The target was a bacterial DRTGG domain-containing protein.

Target sequence: MKLSEVIDVIDGKVLCCTDLLDKEVKFGFSSDLMSDVLTLRDDDILLITGLANVQSVRTAELSDINAIVLVRNKVATQAMIDMATDADIMIITTKHSMFKASGLLFGKGLSPIY

Starting antibody Fv, with heavy chain (HC) and light chain (LC) each numbered sequentially: VH: QVQLQQSDAELVKPGASVKISCKASGYDFSSHFMHWAKQKPEQGLEWIGYIKPSKGEIKYNEKFKGKATLTADKSSSTAYMQLNSLTSEDSAVYFCKREFYGHWGQGTTLTVSS VL: DIQMTQSPASLSVSVGETVTITCRASENIKDLLAWYQQKQGKSPQLLVYAADYLQDGVPSRFSGSGSGTQYSLKINSLQSEDFGSYYCQHAGPSSLTFGGGTRLEIK

Modelled complex:
Amino acid sequence: MKLSEVIDVIDGKVLCCTDLLDKEVKFGFSSDLMSDVLTLRDDDILLITGLANVQSVRTAELSDINAIVLVRNKVATQAMIDMATDADIMIITTKHSMFKASGLLFGKGLSPIY
Amino acid sequence: QVQLQQSDAELVKPGASVKISCKASGYDFSSHFMHWAKQKPEQGLEWIGYIKPSKGEIKYNEKFKGKATLTADKSSSTAYMQLNSLTSEDSAVYFCKREFYGHWGQGTTLTVSS
Amino acid sequence: DIQMTQSPASLSVSVGETVTITCRASENIKDLLAWYQQKQGKSPQLLVYAADYLQDGVPSRFSGSGSGTQYSLKINSLQSEDFGSYYCQHAGPSSLTFGGGTRLEIK
Repeated sequence: MKLSEVIDVIDGKVLCCTDLLDKEVKFGFSSDLMSDVLTLRDDDILLITGLANVQSVRTAELSDINAIVLVRNKVATQAMIDMATDADIMIITTKHSMFKASGLLFGKGLSPIY
Repeated sequence: QVQLQQSDAELVKPGASVKISCKASGYDFSSHFMHWAKQKPEQGLEWIGYIKPSKGEIKYNEKFKGKATLTADKSSSTAYMQLNSLTSEDSAVYFCKREFYGHWGQGTTLTVSS
Repeated sequence: DIQMTQSPASLSVSVGETVTITCRASENIKDLLAWYQQKQGKSPQLLVYAADYLQDGVPSRFSGSGSGTQYSLKINSLQSEDFGSYYCQHAGPSSLTFGGGTRLEIK
């Protein structure tokens, strides 16, 4: 699933790294617990979270994740956007809850890790 | 703080070449896109192309292929744009620009005069 | 190629007035749009990105709105420092496209 398709599915808004719109993701992972995210070993993961801060970006960078969806219209801080830009991580916001965003993406063929 | 310092104004003859520099500071130069744009007096902005120094990725607007050549020197954190076969139509202010949204250099005025 | 049509091309207004500048895209650009202010002889300065996110340090009298193919920049209660040129920009995955600009002048 291309990130441009993810945006269409979740009615998303891109805050940075628009050059990644054609990049594909294969797996979705929904969590507010960054210690769980750090255990992931798969490539092409889309992180779906309510944590709109630099911690989520650092975790994504360490896990080689290039895209983060922020749920519930969470406002990304400028620090988060700057760090994500430095790390080539796209930030997408959506009005949907974590459950709704995850369900829409799963229903469109995004695969779970487990 | 992000800063983009461009080289001084140039006065050149038709048929010559010029190389405009953009020295970056306040961020990781090699990991970010550097765009270039042209602005003729009292006219709009035209996108010329970009370079991402870490990947050596370069893209040109078709209108500027063969006219502009983009390079970067990672050791000096400096992006360059060379313009060839200059005509009066190349007289403009040229800007470097960090990333898809954000900071601009101060501009370099190029005057092509017989 | 995405085309950006900006209107009006120029506008004469008084301090304290409210102004709306519009930008129309040739196709749905999914809020991938920025607004810039350019003072005479200066470089453009970012006001708004992602259609409606206000850049840090930009006064709250500026706001962006719109979706799909129609976008607007609104300036409430104009100040003397707001006069200059305004540009919209689409940010594609591998290209940028600018609107034709709007010159905002003192009446």

All structures and binding effects described here were computed, so however plausible, they remain unmeasured predictions.

## Mutant 1: HC F33H/LC A50G

The first mutant ranked far worse than the starting design, which served as the reference. HC Phe33 in CDR-H1 had rested against target Asp19, and LC Ala50 in CDR-L2 against target Lys13. The mutant could not be placed reliably on the target. Glycine removes a methyl group and loosens the backbone, while histidine makes the ring more polar, but their effects could not be separated here.

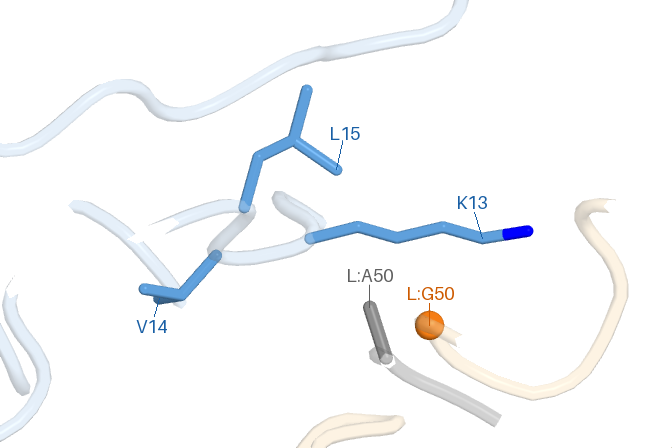
LC A50G near target Lys13, Val14 and Leu15, with the old side chain in gray, the new in orange and target residues in blue. Dashes in these pictures mark polar contacts in a single prediction; the description keeps to bonds found in a majority of the models.

## Mutant 2: HC F100A

With HC F100A, the design ranked better and became the reference. In CDR-H3, the phenyl ring had lain against target Asp19, whereas Ala100 hydrogen-bonded to that residue through its own backbone, as did HC His35. HC His32 shifted its hydrogen bond to the backbone of target Asp86, and contacts with target Thr85 disappeared. Removing the ring probably let polar groups reach the aspartate, apparently outweighing a new approach of HC Glu99 to the similarly charged target Asp88.

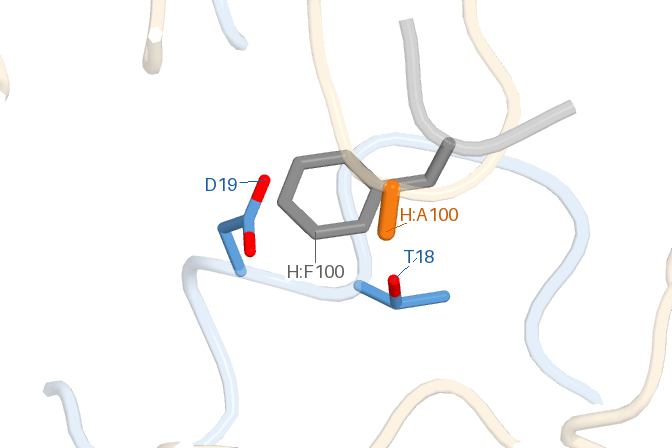
HC F100A beside target Thr18 and Asp19.

## Mutant 3: HC R98L/LC Y49F

This pair ranked worse than the reference. In CDR-H3, Leu98 lost the arginine's salt bridge to target Asp86 and found no stable partner. In the LC framework, Tyr49 had contacted target Leu15 and Ile81 and hydrogen-bonded to Gln78; Phe49 retained only Ile81. The HC Ala100 backbone bond also vanished. Both substitutions removed polar interactions, so either could have contributed.

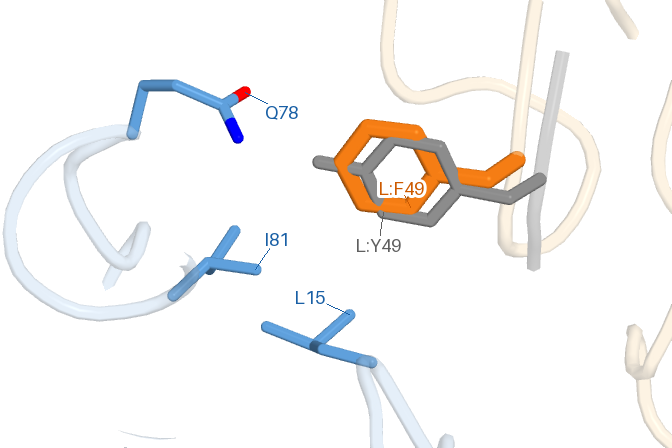
LC Y49F with target Leu15, Gln78 and Ile81.

## Mutant 4: LC A91I

LC A91I ranked far worse. Ala91 in CDR-L3 had sat against Thr18 in a target helix, and with isoleucine no dependable binding mode emerged. The space between them was probably too tight for a larger, β-branched side chain.

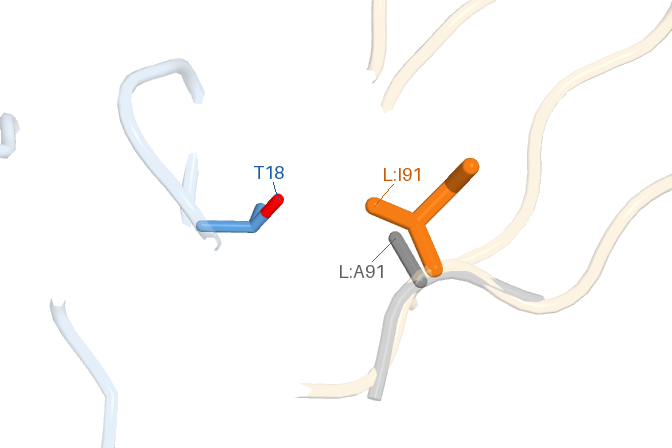
LC A91I next to target Thr18.

## Mutant 5: LC Y49R

LC Y49R ranked better, replacing the reference. Framework Arg49 exchanged the tyrosine's contacts with target Leu15, Gln78 and Ile81 for a hydrogen bond to the Leu15 backbone. New contacts formed around it: HC Tyr101 with target Leu15, LC Ala50 with target Lys13, and LC Tyr53 with target Val75. Arginine is a long hydrogen-bond donor suited to reaching a backbone carbonyl, and it may have seated the binder more closely on this target strand.

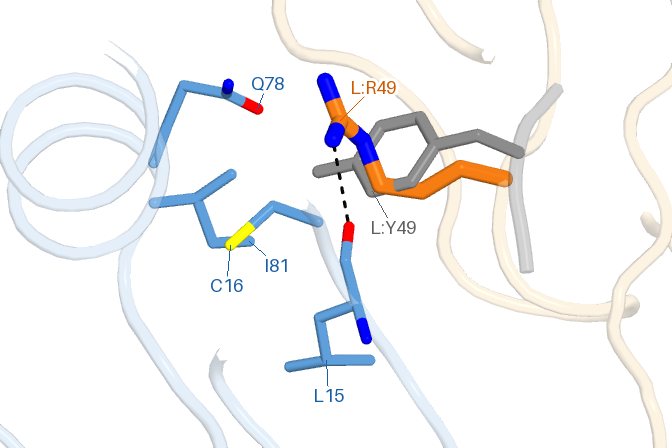
LC Y49R among target Leu15, Cys16, Gln78 and Ile81.

## Mutant 6: HC Y101M/LC A50D

Together, these substitutions ranked far worse. HC Tyr101 in CDR-H3 had covered target Leu15 and Thr18, and LC Ala50 had touched target Lys13 and Leu15. The mutant yielded no credible complex. Losing the flat aromatic surface and placing a carboxylate beside a leucine were both plausible causes, but neither was isolated.

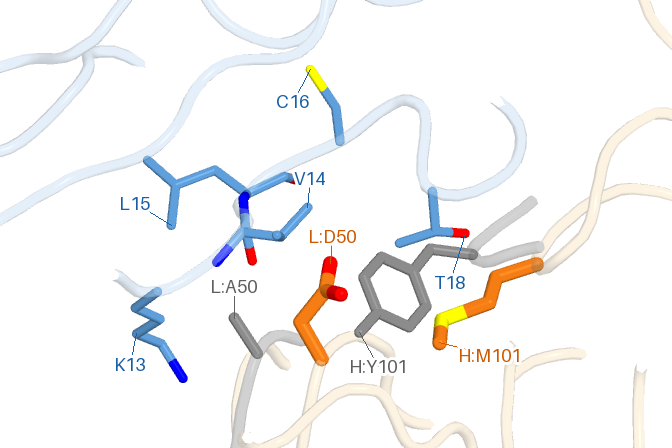
LC A50D and HC Y101M with target Lys13, Val14, Leu15, Cys16 and Thr18.

## Mutant 7: LC L32P

Proline at LC position 32 ranked far worse than leucine. Leu32 in CDR-L1 had nestled against target Val14, Thr18 and Leu21, whereas Pro32 only grazed the last two. The salt bridge from LC Asp31 to target Lys13 also broke, and LC Ala50 left target Leu15. Proline probably fell short of this largely nonpolar patch and may have distorted the loop.

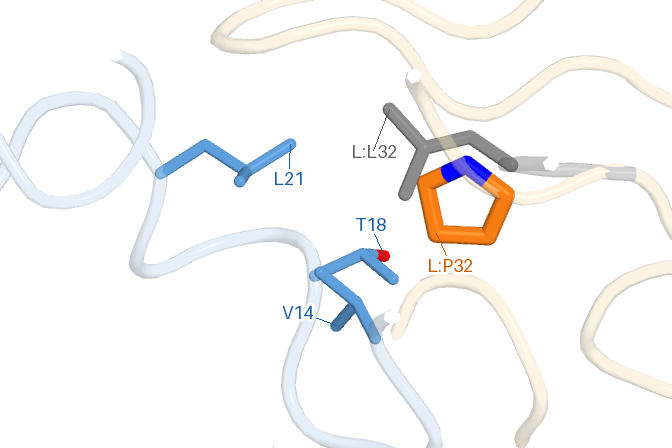
LC L32P facing target Val14, Thr18 and Leu21.

## Mutant 8: HC S31R/F33H

This CDR-H1 double mutant ranked better and was carried forward. Ser31 had only brushed target Asp88, while Arg31 hydrogen-bonded to the backbone of target Ala87. His33 kept the phenylalanine's contact with target Asp19, although HC His35 lost its bond to that residue and LC Tyr53 left target Lys13.

A positive charge and a more polar ring both suit this acidic region, so neither could take sole credit. The tolerance of His33 cast suspicion on LC A50G in mutant 1, albeit in a different background.

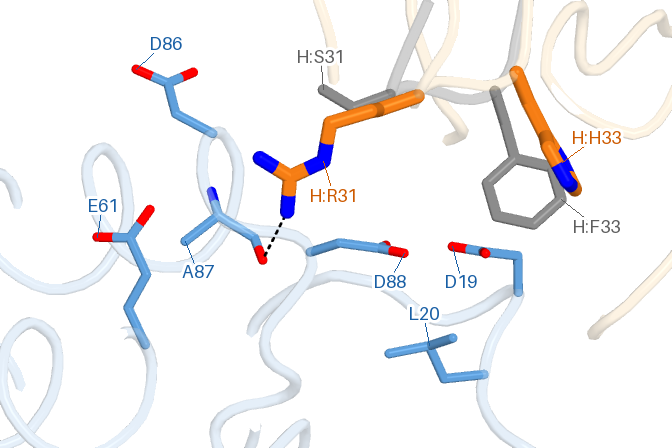
HC S31R/F33H near target Asp19, Asp86, Ala87 and Asp88.

## Mutant 9: HC A100L/LC R49L

The two leucines ranked far worse than the new reference. Beforehand, HC Ala100 had lightly touched target Thr18 and LC Arg49 had bonded to the target Leu15 backbone; afterwards, the binder's placement was uncertain. Leu49 could not supply that side-chain hydrogen bond, and Leu100 restored bulk where trimming had helped. Their individual costs remained unknown.

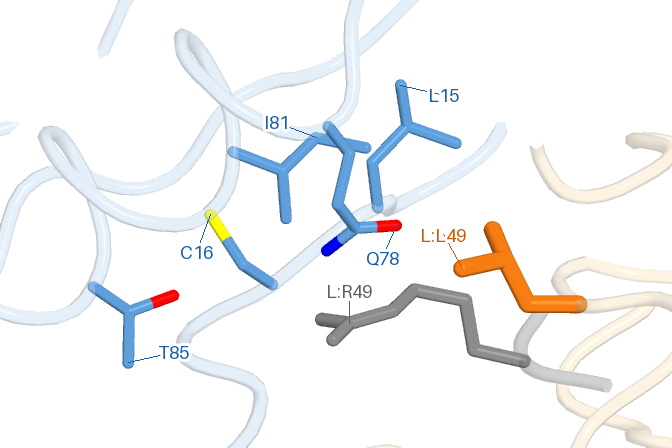
LC R49L with target Leu15, Cys16, Gln78, Ile81 and Thr85.

## Mutant 10: HC Y101R

On its own, HC Y101R ranked far worse. The tyrosine's close fit against target Leu15 and Thr18 gave way to glancing contacts with Val14, Leu15, Cys16 and Thr18. LC Pro93 lost target Asp22, and the return of the bond between HC His35 and target Asp19 did not compensate. Like mutant 6, this suggested that a flexible chain replaces the ring poorly on this uncharged surface.

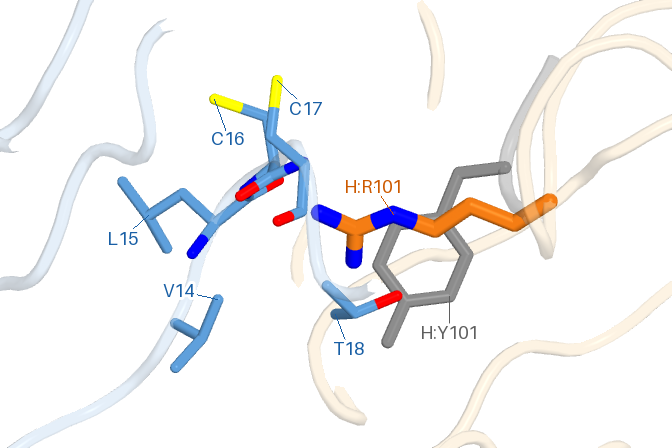
HC Y101R beside target Val14, Leu15, Cys16 and Thr18.

## Mutant 11: LC Y53L/G92R

LC Y53L/G92R also ranked far worse. In CDR-L2, Tyr53 had contacted target Leu15 and Ile81 and hydrogen-bonded to the Ala76 backbone; Leu53 kept only Leu15. In CDR-L3, Gly92 had skimmed target Thr18, while Arg92 made only marginal contact with target Asp8. LC Asp31 lost its salt bridge to target Lys13, though the HC gained contacts with target Asp19 and Asp88. Either the reduced reach at position 53 or the added bulk at 92 might have unsettled the LC.

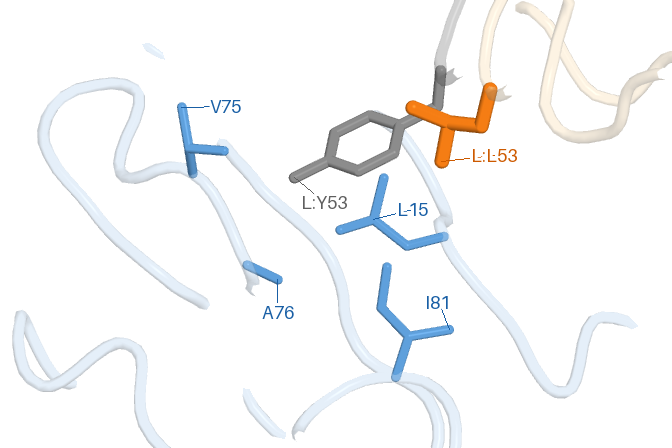
LC Y53L with target Leu15, Val75, Ala76 and Ile81.

## Mutant 12: LC R49K

The conservative substitution LC R49K ranked worse. Lysine preserved both the charge and the hydrogen bond to the target Leu15 backbone, but LC Tyr53 lost its bond to the target Ala76 backbone and picked up target Lys13. Charge alone was therefore insufficient; arginine's longer reach and planar guanidinium group may have fitted the site better.

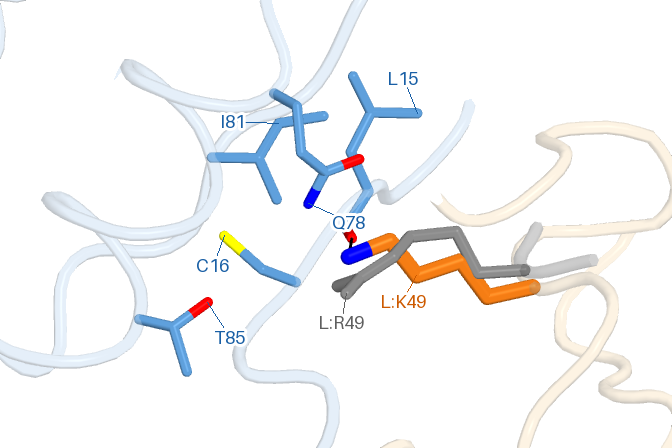
LC R49K near target Leu15, Cys16, Gln78 and Ile81.

## Mutant 13: LC Y53F

LC Y53F ranked about the same as the reference and was not retained. Phe53 gave up the hydrogen bond to target Ala76 but lay against Leu15, Ala76 and Ile81. A backbone bond from LC Ala50 to target Lys13 also disappeared. The hydroxyl seemed dispensable while the ring remained, which made loss of the Ala76 bond an incomplete explanation for mutant 12.

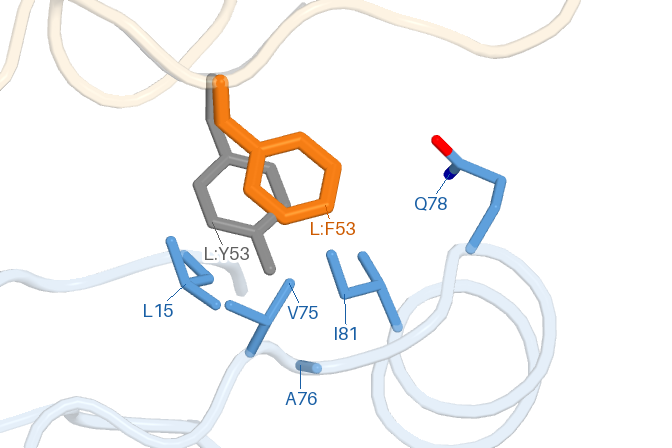
LC Y53F among target Leu15, Val75, Ala76, Gln78 and Ile81.

## Mutant 14: LC Y53R

Arginine at the same position likewise ranked level with the reference, so tyrosine stayed. Arg53 kept the hydrogen bond to the target Ala76 backbone but lost the nonpolar contacts with Leu15 and Ile81, while LC Lys30 gained contact with target Asp8. Either a broad aromatic contact or a bond to this target loop appeared to suffice, and Leu53 had offered neither.

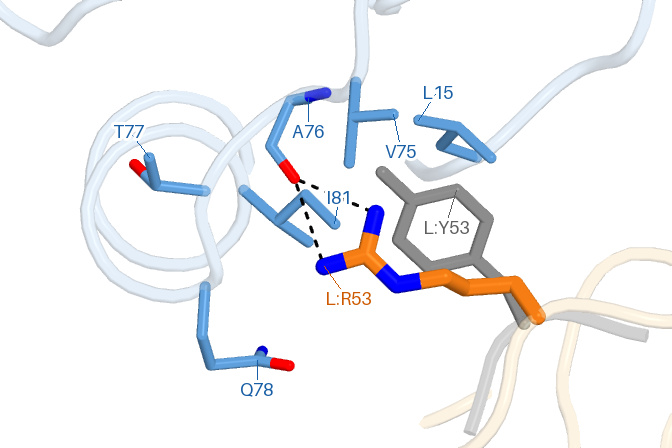
LC Y53R with target Leu15, Val75, Ala76 and Ile81.

## Mutant 15: LC D52Y

With LC D52Y, the design ranked worse. Asp52 in CDR-L2 had formed a salt bridge with target Lys13, which Tyr52 merely leaned against. LC Ala50 lost both its backbone bond and its nonpolar contact with that lysine, although LC Lys30 gained contact with target Asp8. A neutral ring was apparently a poor exchange for a well-placed countercharge.

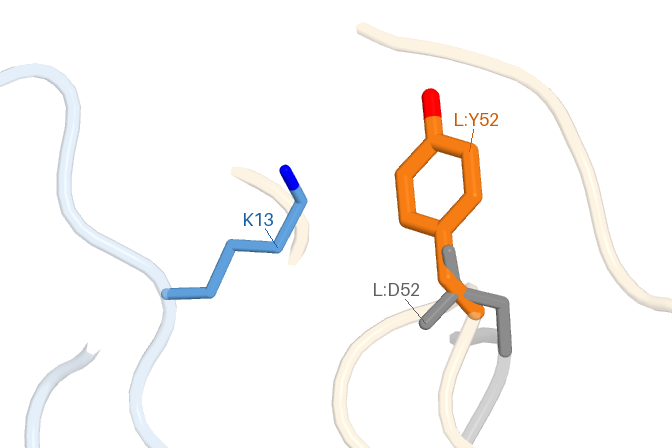
LC D52Y next to target Lys13.

## Mutant 16: LC D31S

LC D31S ranked better and became the reference. In CDR-L1, the salt bridge from Asp31 to target Lys13 was replaced by a simple contact from Ser31. LC Lys30 moved against target Asp8 and LC Ala50 lost its backbone bond to Lys13, but both changes had also occurred in mutant 15, so the contacts did not explain the gain. With LC Asp52 still paired to the lysine, a second carboxylate may have cost more in desolvation and repulsion than it returned.

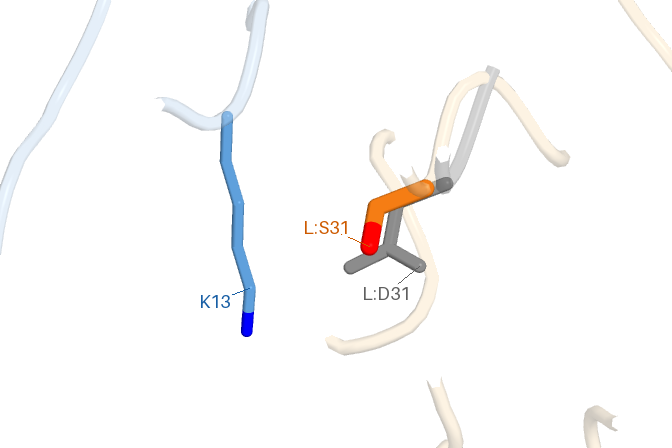
LC D31S beside target Lys13.

## Mutant 17: HC P53L

HC P53L ranked essentially level with the reference and was not adopted. Neither proline nor leucine at this CDR-H2 position made a lasting target contact. Neighboring HC Lys52 gained a salt bridge to target Asp19, without evident benefit.

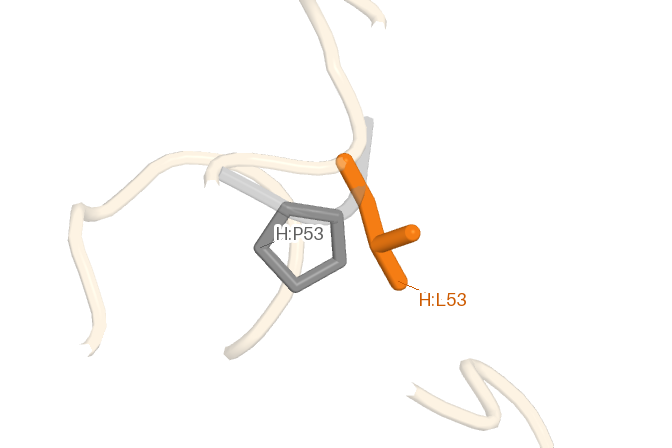
HC P53L, with no target residue close enough to be drawn.

## The resulting design and the target's preferences

The best design overall was mutant 16, which carried HC S31R/F33H/F100A and LC D31S/Y49R. It ranked far better than the starting design, and its interface was predicted with confidence.

Final sequence: VH: QVQLQQSDAELVKPGASVKISCKASGYDFSRHHMHWAKQKPEQGLEWIGYIKPSKGEIKYNEKFKGKATLTADKSSSTAYMQLNSLTSEDSAVYFCKREAYGHWGQGTTLTVSS VL: DIQMTQSPASLSVSVGETVTITCRASENIKSLLAWYQQKQGKSPQLLVRAADYLQDGVPSRFSGSGSGTQYSLKINSLQSEDFGSYYCQHAGPSSLTFGGGTRLEIK

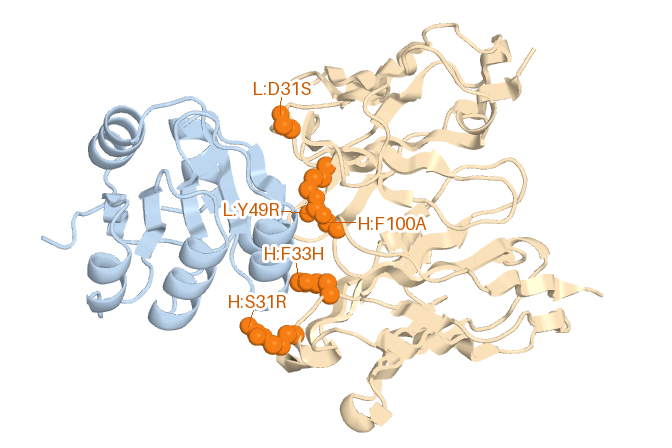
The whole final complex, with the target in pale blue, the binder in pale orange and side chains that differ from the start as orange spheres.

The predictions favored close coverage of the target's Lys13–Leu15 strand and nearby Thr18 and Leu21. Single substitutions supported an aromatic ring at HC 101 over Leu15 and Thr18, leucine at LC 32 against Val14 and Leu21, and a small side chain at LC 91. At LC 49, arginine bonded to the Leu15 backbone was preferred to tyrosine or lysine. Target Lys13 was best served by aspartate at LC 52 and neutral serine at LC 31. Alanine at LC 50 also seemed worth preserving, though it was changed only in double mutants, whereas LC 53 accepted tyrosine, phenylalanine or arginine.

Around the target's aspartates, the models favored small, polar or basic residues. Alanine outranked phenylalanine at HC 100, and HC Arg31 and His33 helped as a pair, although the hydrogen bonds first made by Ala100 and Arg31 were not evident in the final interface. Salt bridges joined HC Arg98 to target Asp86, HC Lys52 to target Asp88, and LC Lys30 to target Asp8, but none was tested alone. HC Glu99 remained an untested possible liability near target Asp19 and Asp88.

Above all, the predictions argued against added bulk at LC 91, proline at LC 32, arginine in place of the HC 101 ring, and loss of the LC 52 countercharge to target Lys13.